The target is a DUF86 domain-containing protein from the unclassified Parcubacteria group.

Target sequence: MPLDKESIQERIGKLSQIIKLLDQYKGESEEDFLVDFTINSAAQFNLIIGIEIIVDIGSHILNELYQVRPKEYQEVITALGEQEIISKEFAVENSDMPKFRNFVIHQYEDVDMKQVHAYLQKAPNVFRKFAEYFMDLLEKQA

Starting minibinder sequence: GEVERLARAALEAFKELVRLAGIIIGPDSTPEEDRAFFEALPEWVRRFRALSDRSPEAARALQEEFREVLEPGEDEWDERFRERAAQ

Computed backbone of the complex, before any changes:
């Protein structure tokens, strides 16, 4: 089945814009981030959206090229590693990314903006690597 | 008054941002909707800062509503994923 390369490229474009915003937000010190509700909420929101875009792209690729349909949101990263779309090591390192999204969503009493800030320091590079893996796959599709 | 007007403006901008976020993470967003999302984020920031500059107390009170909008249940997100995966 042919992959819709243009649709995936558009989604990678959205992810790239998210990465640029996260790069801006991660520049605040932990101390400033904890008290800057506007920026920490924007960072939190964009982390969620970036993870959603990555999982959406990954799920689409798994379905179209490998006829793999993970039943749970959290299984997409593992499946990408199993199909060697991303390295197995990278998949293991980031298999908890869907759980981090859930942690960030559930915030009433125990949102630890220290944890959000800590993940924010890694997330632009992690998201960038996903984008690179997806772009490499697109180049292999003739 | 002014504070209430600013609070309504900030809340409406956030609701629009969340609505657009739901659209752009799906497979069928248009380029126009994508642009609208990335324009909506700085607009919300600007409006919230205008409120915060005028009344830090009102801005803090509004923060709880933002958190509630960001907190769909885990089942809701998993169901949306399953619906997208079934297509």
């Amino acid at each position: 089945m042919p992959l819709d390369k243009e649709s995936i490229q558009e989604r990678i474009g959205k992810l790239s814009q998210i990465i640029k915003l996260l790069d801006q937000y991660k520049g605040e010190s932990e101390e400033d981030f904890l008290v800057d509700f506007t920026i920490n909420s924007a960072a939190q929101f964009n982390l969620i959206i970036g993870i959603e875009i990555i999982v959406d792209i990954g799920s689409h690729i798994l379905n179209e090229l490998y006829q793999v349909r993970p039943k749970e949101y959290q299984e997409v990263i593992t499946a990408l590693g199993e199909q060697e779309i991303i390295s197995k090591e990278f998949a293991v390192e980031n298999s908890d990314m869907p759980k981090f999204r859930n942690f960030v969503i559930h915030q009433y009493e125990d949102v630890d903006m220290k944890q959000v800030h800590a993940y924010l320091q890694k997330a632009p590079n992690v998201f960038r690597k996903f984008a690179e893996y997806f772009m490499d796959l697109l180049e292999k599709q003739a | 008054g002014e504070v209430e007007r600013l609070a309504r403006a900030a809340l409406e901008a956030f609701k629009e941002l969340v609505r657009l976020a739901g659209i752009i993470i799906g497979p069928d967003s248009t380029p126009e909707e994508d642009r609208a999302f990335f324009e909506a984020l700085p607009e919300w920031v600007r409006r919230f800062r205008a409120l915060s500059d005028r009344s830090p107390e009102a801005a803090r009170a509004l923060q709880e509503e933002f958190r509630e909008v960001l907190e769909p249940g885990e089942d809701e997100w998993d169901e949306r994923f399953r619906e997208r995966a079934a297509q």

All structures and binding outcomes described here are computational predictions, and none has been measured.

## Round 1: F66I

The replacement F66I, in the binder's third helix, leaves predicted binding essentially unchanged. Phe66 rests against the target's Phe37, whereas isoleucine only grazes it, and the binder's Trp44 loses its packing with target Ser41. An aromatic ring seems dispensable at position 66. The starting design remains the running best.

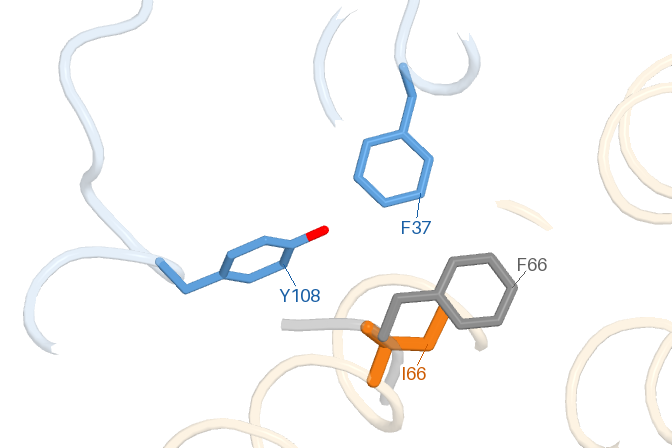
F66I near target Phe37 and Tyr108, with the old side chain in gray, the new one in orange and target residues in blue. In every panel, a dashed line is a polar contact in that particular model; a bond that most other predictions lack is treated as absent in the text.

## Round 2: L17F

L17F, in the first helix, is neither favored nor disfavored by the calculation. Leucine and phenylalanine both lie against target Phe45, while the binder's Arg84 gives up its salt bridge to target Glu52. The larger ring brings no evident advantage, and Leu17 stays.

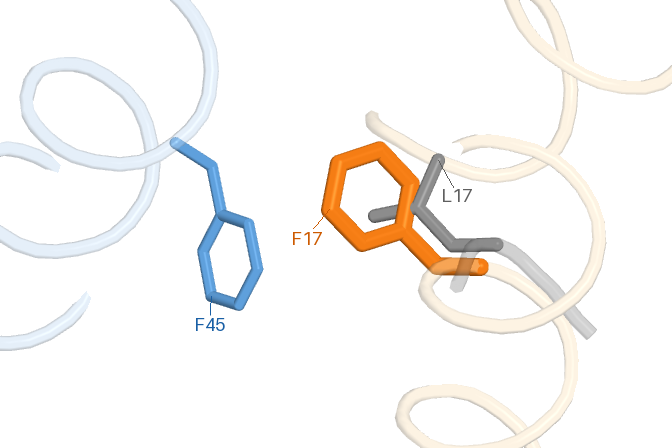
L17F beside target Phe45.

## Round 3: F66V

With F66V, predicted affinity is about the same. Valine preserves the contact with target Phe37, and the binder's Trp44 exchanges packing against target Ser41 for a hydrogen bond to it. Position 66 appears to accept nonpolar side chains of quite different sizes. The replacement is not retained.

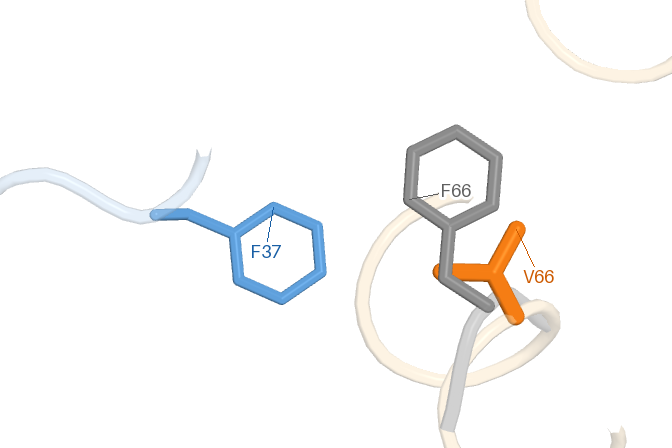
F66V beside target Phe37.

## Round 4: L17A and S29A

Together, L17A and S29A are expected to enhance affinity. Ala17 still touches target Phe45, which the binder's Leu41 and Trp44 now reach as well, and binder Ile25 gains contact with target Asp56. In the loop after the first helix, Ala29 forfeits the serine's hydrogen bond to target Lys14, and the binder's Asp34 and Phe38 lose some packing.

A smaller residue at position 17 may let the second helix close around the target's Phe45, although neither replacement can be credited alone. Both enter the running best.

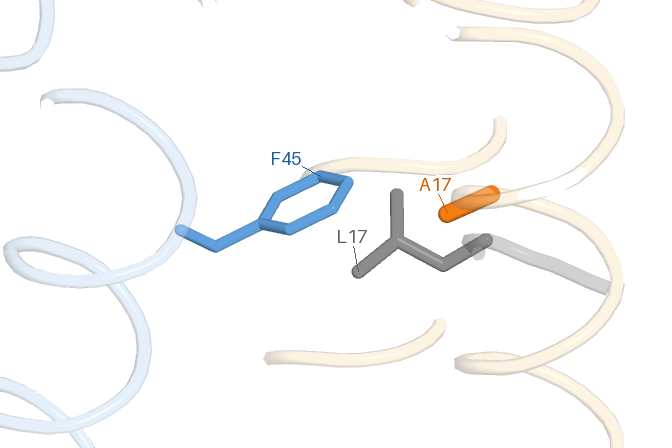
L17A beside target Phe45.

## Round 5: A21V and D78E

Predicted binding is much weaker with A21V and D78E, and the complex can no longer be modelled reliably. In the running best, Ala21 of the first helix sits against target Ile49, while Asp78 of the third only brushes target Arg101. Valine may crowd a close fit, but the longer acidic side chain could also contribute. Both are discarded.

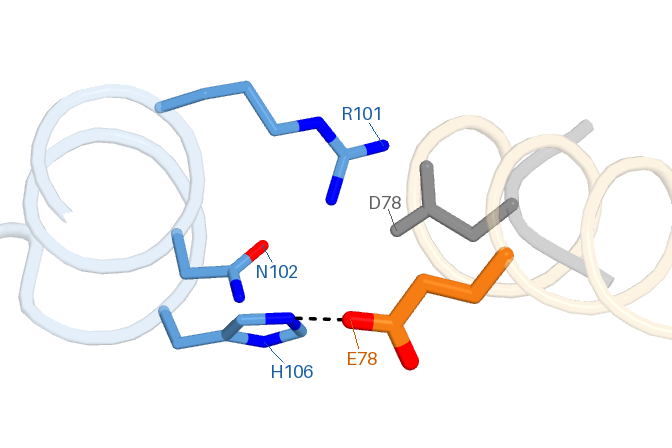
D78E near target Arg101, Asn102 and His106.

## Round 6: A29L

A29L is strongly disfavored by the calculation. The loop residue Ala29 makes only marginal contact with target Lys14, and the leucine variant has no dependable binding geometry. Since serine and alanine are both accommodated, bulk may disturb the loop or its approach to the lysine. Ala29 stays.

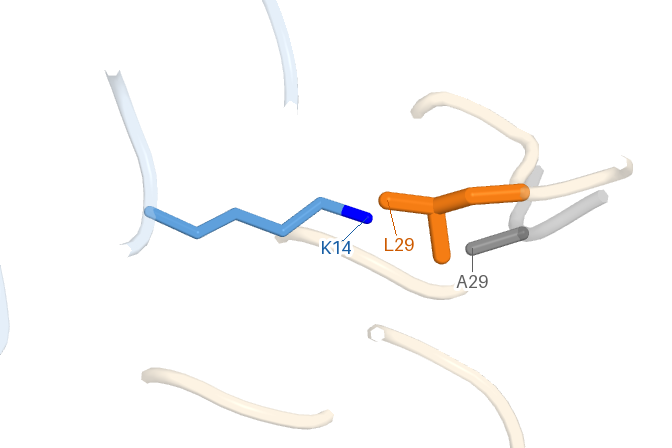
A29L near target Lys14, with the variant superimposed on the earlier design's pose.

## Round 7: A29K

The replacement A29K is expected to reduce affinity greatly, leaving the binder's placement uncertain. A positive charge where alanine skims target Lys14 could be repulsive, but neutral leucine is also poorly tolerated, so size is the simpler shared explanation. The running best is unchanged.

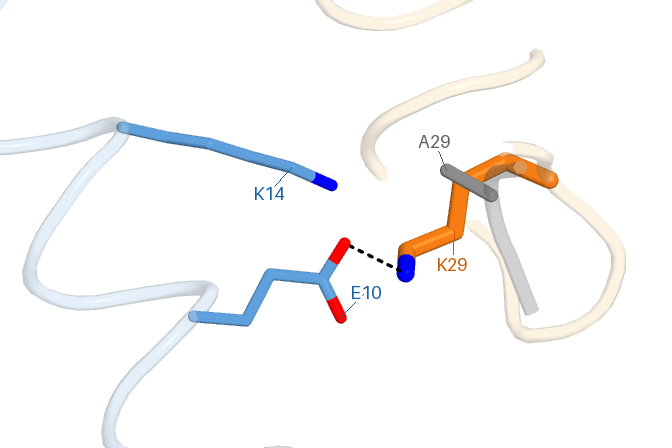
A29K near target Glu10 and Lys14.

## Round 8: I25D and A86D

Combining I25D with A86D makes predicted binding far weaker. Ile25, in the first helix, lies against target Glu52 and Asp56, while Ala86, near the binder's C-terminus, scarcely reaches target Arg69. No reliable complex emerges. An aspartate facing the target's carboxylates is a plausible cause, although its effect cannot be separated from that of A86D. Neither is kept.

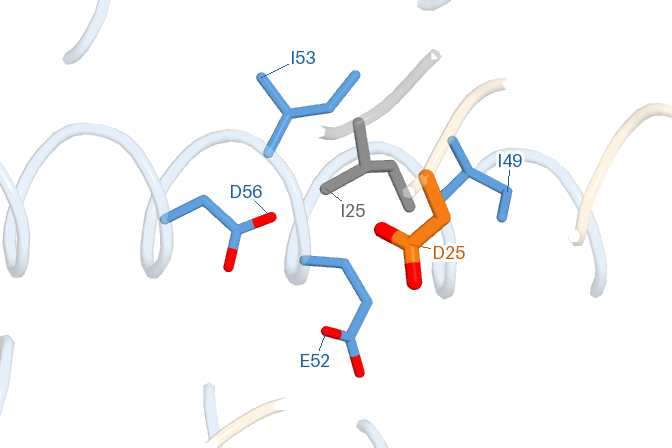
I25D near target Ile49, Glu52, Ile53 and Asp56.

## Round 9: A21I and I25V

The calculation heavily disfavors A21I with I25V and yields no trustworthy arrangement. The pair adds bulk where Ala21 meets target Ile49 and removes some where Ile25 meets target Glu52 and Asp56. As in round 5, a branched residue at position 21 accompanies a large decline, which suggests limited room without proving it. Both are dropped.

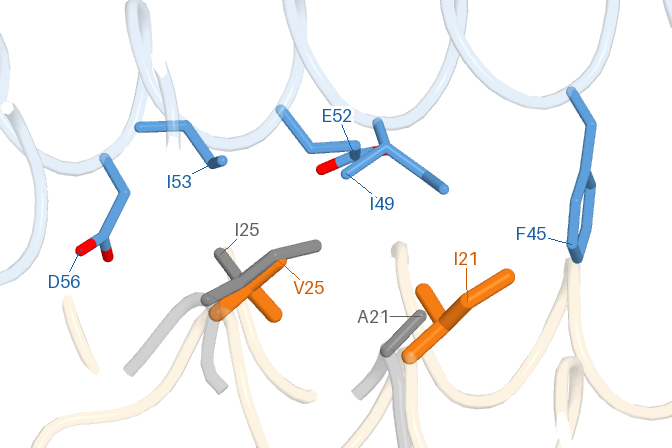
I25V and A21I near target Phe45, Ile49, Glu52 and Asp56.

## Round 10: I25R

I25R has little effect on predicted affinity. In place of the isoleucine's contacts with target Glu52 and Asp56, arginine forms a salt bridge with Glu52 and packs along target Ile49, but it also approaches the target's positively charged Arg101. The binder shifts, separating its Ala21 from target Ile49 and its Phe37 and Leu41 from target Phe45, while gaining packing elsewhere. Gains and losses seem to cancel, and Ile25 stays.

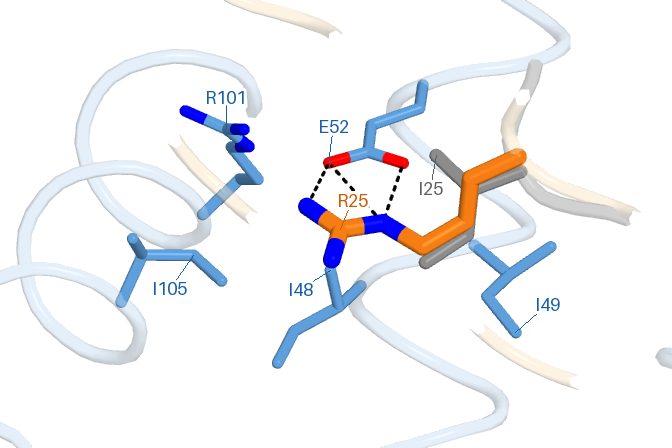
I25R near target Ile49, Glu52 and Arg101, with the old binder superimposed on the new pose.

## Round 11: D34Q and S52G

D34Q and S52G, both in the second helix, are expected to reduce affinity, and the resulting pose is uncertain. Asp34 forms a salt bridge with target Lys14 that neutral glutamine cannot reproduce. Ser52 hardly contacts target Thr38, but glycine could loosen the helix. Either might be responsible, and neither is carried forward.

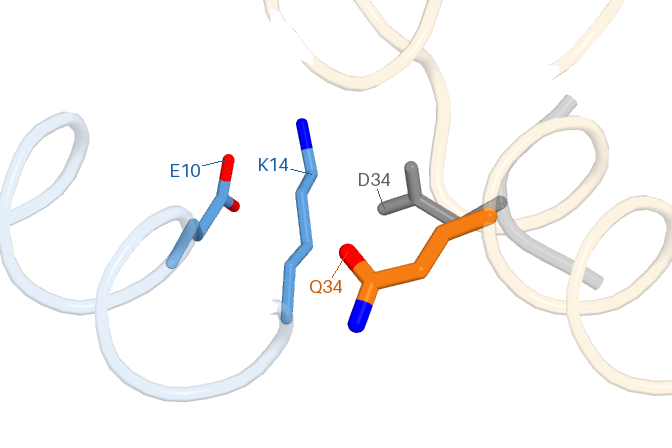
D34Q near target Glu10 and Lys14.

## Round 12: L70K

Predicted binding is weaker with L70K, in the third helix. Leu70 packs against target Phe45, whereas lysine finds no consistent partner. The binder's Phe14 and Trp44 also lose contact with that ring, although its Ala21 gains it. A charged side chain probably suits this hydrophobic cluster poorly, and leucine is retained.

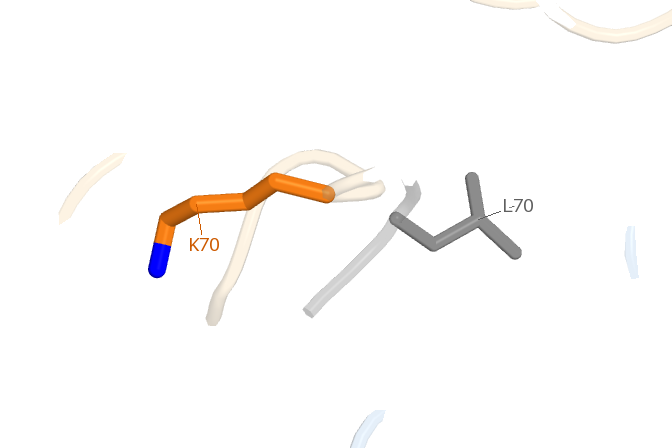
L70K, with the old binder superimposed on the new pose and no target residue near enough to draw.

## Round 13: R84E

The replacement R84E, late in the third helix, is favored by the calculation. It exchanges a salt bridge with target Asp56 for a negative charge near that same residue, while the binder's Phe38 gains packing with target Ile18. These contacts do not readily explain the improvement, but they suggest that the salt bridge is dispensable. Glu84 joins the running best.

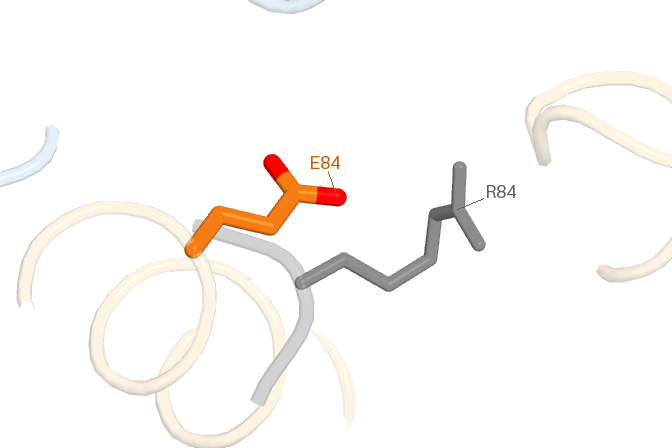
R84E, with the old binder superimposed on the new pose and no target residue within drawing range.

## Round 14: W44S

W44S is expected to reduce affinity sharply. From the second helix, Trp44 covers target Ser41, Ala42 and Phe45, and with serine there the model settles on no credible complex. A small polar side chain presumably cannot replace the broad surface of the indole ring. Trp44 stays.

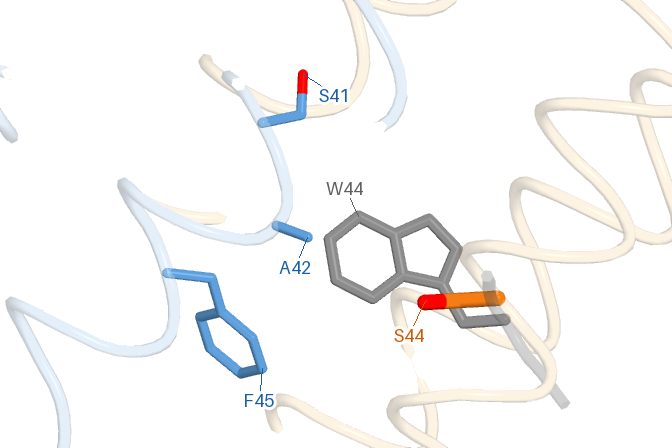
W44S near target Ser41, Ala42 and Phe45.

## Round 15: A17V

With A17V, predicted binding is much weaker. Valine touches target Phe45 as alanine does, but the binder moves: its Phe37 and Leu41 leave that ring, and its Arg60 leaves target Phe37. New packing elsewhere does not appear to compensate. Size alone is an unlikely explanation, since leucine and phenylalanine perform alike in the starting design; valine's branching next to the backbone may fit this helical site poorly. Ala17 is kept.

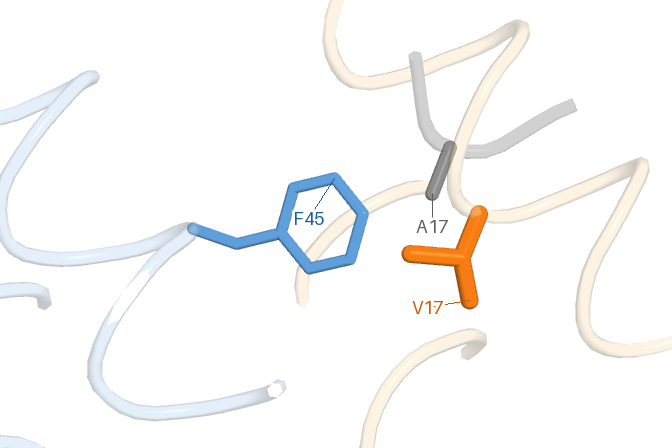
A17V beside target Phe45.

## Round 16: D34V

The calculation strongly disfavors D34V. Aspartate both packs against target Lys14 and pairs with its charge, whereas valine merely grazes target Lys14 and Gln17. More distant contacts also disappear, including that of binder Trp44 with target Phe45 and the salt bridge from binder Arg60 to target Asp110. Consistent with round 11, the negative charge seems to anchor this part of the binder, and Asp34 remains.

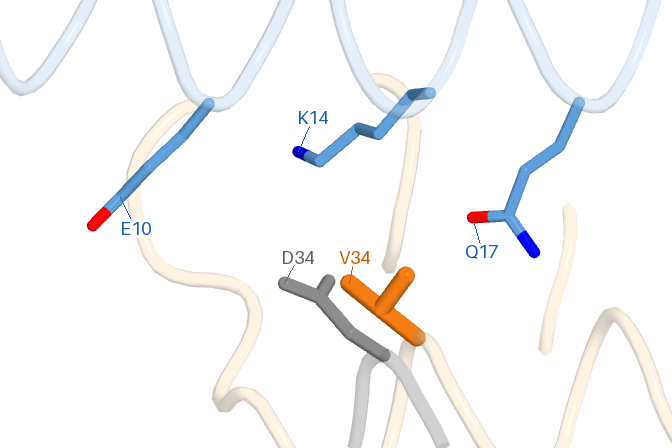
D34V near target Glu10, Lys14 and Gln17.

## Round 17: E74G

E74G, in the third helix, is expected to enhance affinity greatly. The glutamate's hydrogen bond to target His106 gives way to one between the glycine backbone and target Arg101. The binder's Phe37 gains packing with target Ile49, its Leu70 reaches target Ile105, and its Gln63 hydrogen-bonds to the backbone of target Phe37, although the salt bridge from binder Arg60 to target Asp110 is lost. Removing the side chain may let the helix settle closer to the target. Gly74 enters the running best.

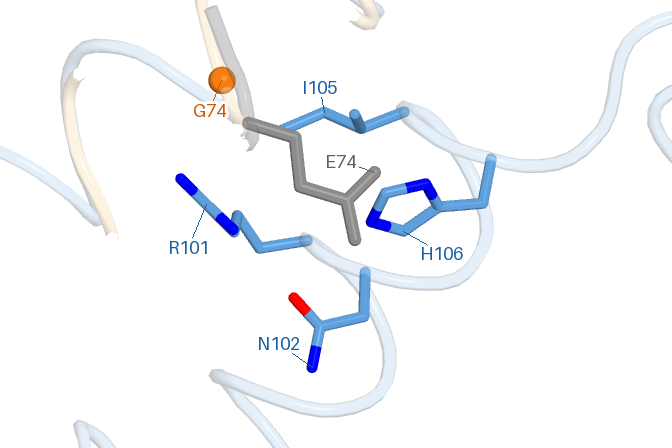
E74G near target Arg101, Asn102, Ile105 and His106.

## Round 18: R49N

Predicted binding is comparable after R49N, in the second helix. Arg49 forms a salt bridge with target Asp36 and lies against target Thr38; asparagine loses the bridge but keeps the packing and adds a hydrogen bond to Thr38. One polar interaction apparently substitutes for another, and the running best keeps Arg49.

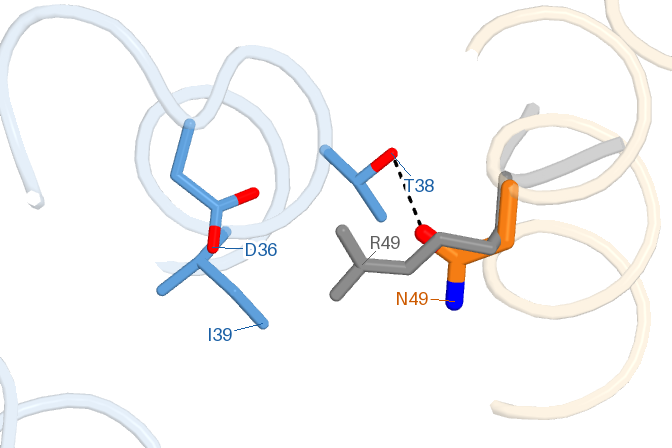
R49N near target Asp36, Thr38 and Ile39.

## The resulting design and the target's preferences

The best design overall carries L17A, S29A, E74G and R84E. Its interface is modelled with confidence, and its predicted binding is far stronger than that of the starting design.

Final sequence: GEVERLARAALEAFKEAVRLAGIIIGPDATPEEDRAFFEALPEWVRRFRALSDRSPEAARALQEEFREVLEPGGDEWDERFREEAAQ

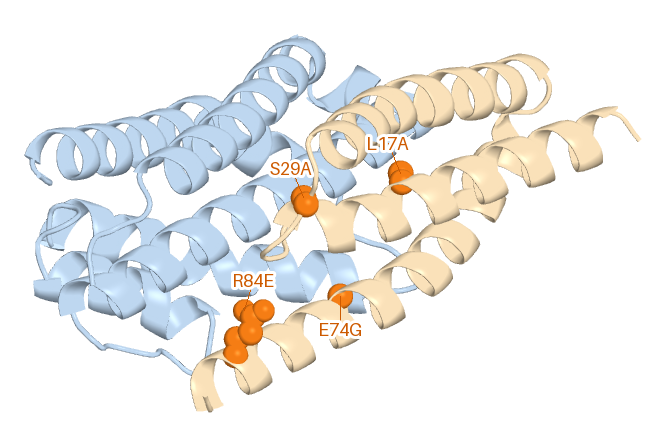
The final complex, with the target in pale blue, the binder in pale orange and side chains that differ from the start as orange spheres.

The predictions favor a hydrophobic enclosure around target Phe45, formed by the binder's Phe14, Ala17, Val18, Phe37, Leu41, Trp44 and Leu70. The evidence is most direct for a large aromatic residue at position 44 and a nonpolar one at 70. Binder Phe38, Phe48, Trp77 and Phe81 extend the modelled packing, although their importance is untested. Among charged contacts, the pairing of binder Asp34 with target Lys14 has the clearest support, whereas the salt bridges from binder positions 49 and 84 can be given up.

Elsewhere, the calculations favor small binder residues: glycine at 74, whose backbone meets target Arg101, and alanine at 17, 29 and probably 21. Position 25 accepts isoleucine or arginine, and 66 accepts several nonpolar residues. The predictions argue against valine at 17, bulk at 29, loss of the charge at 34, serine at 44 and lysine at 70. On the less certain evidence of paired replacements, they also disfavor branched residues at 21 and aspartate at 25.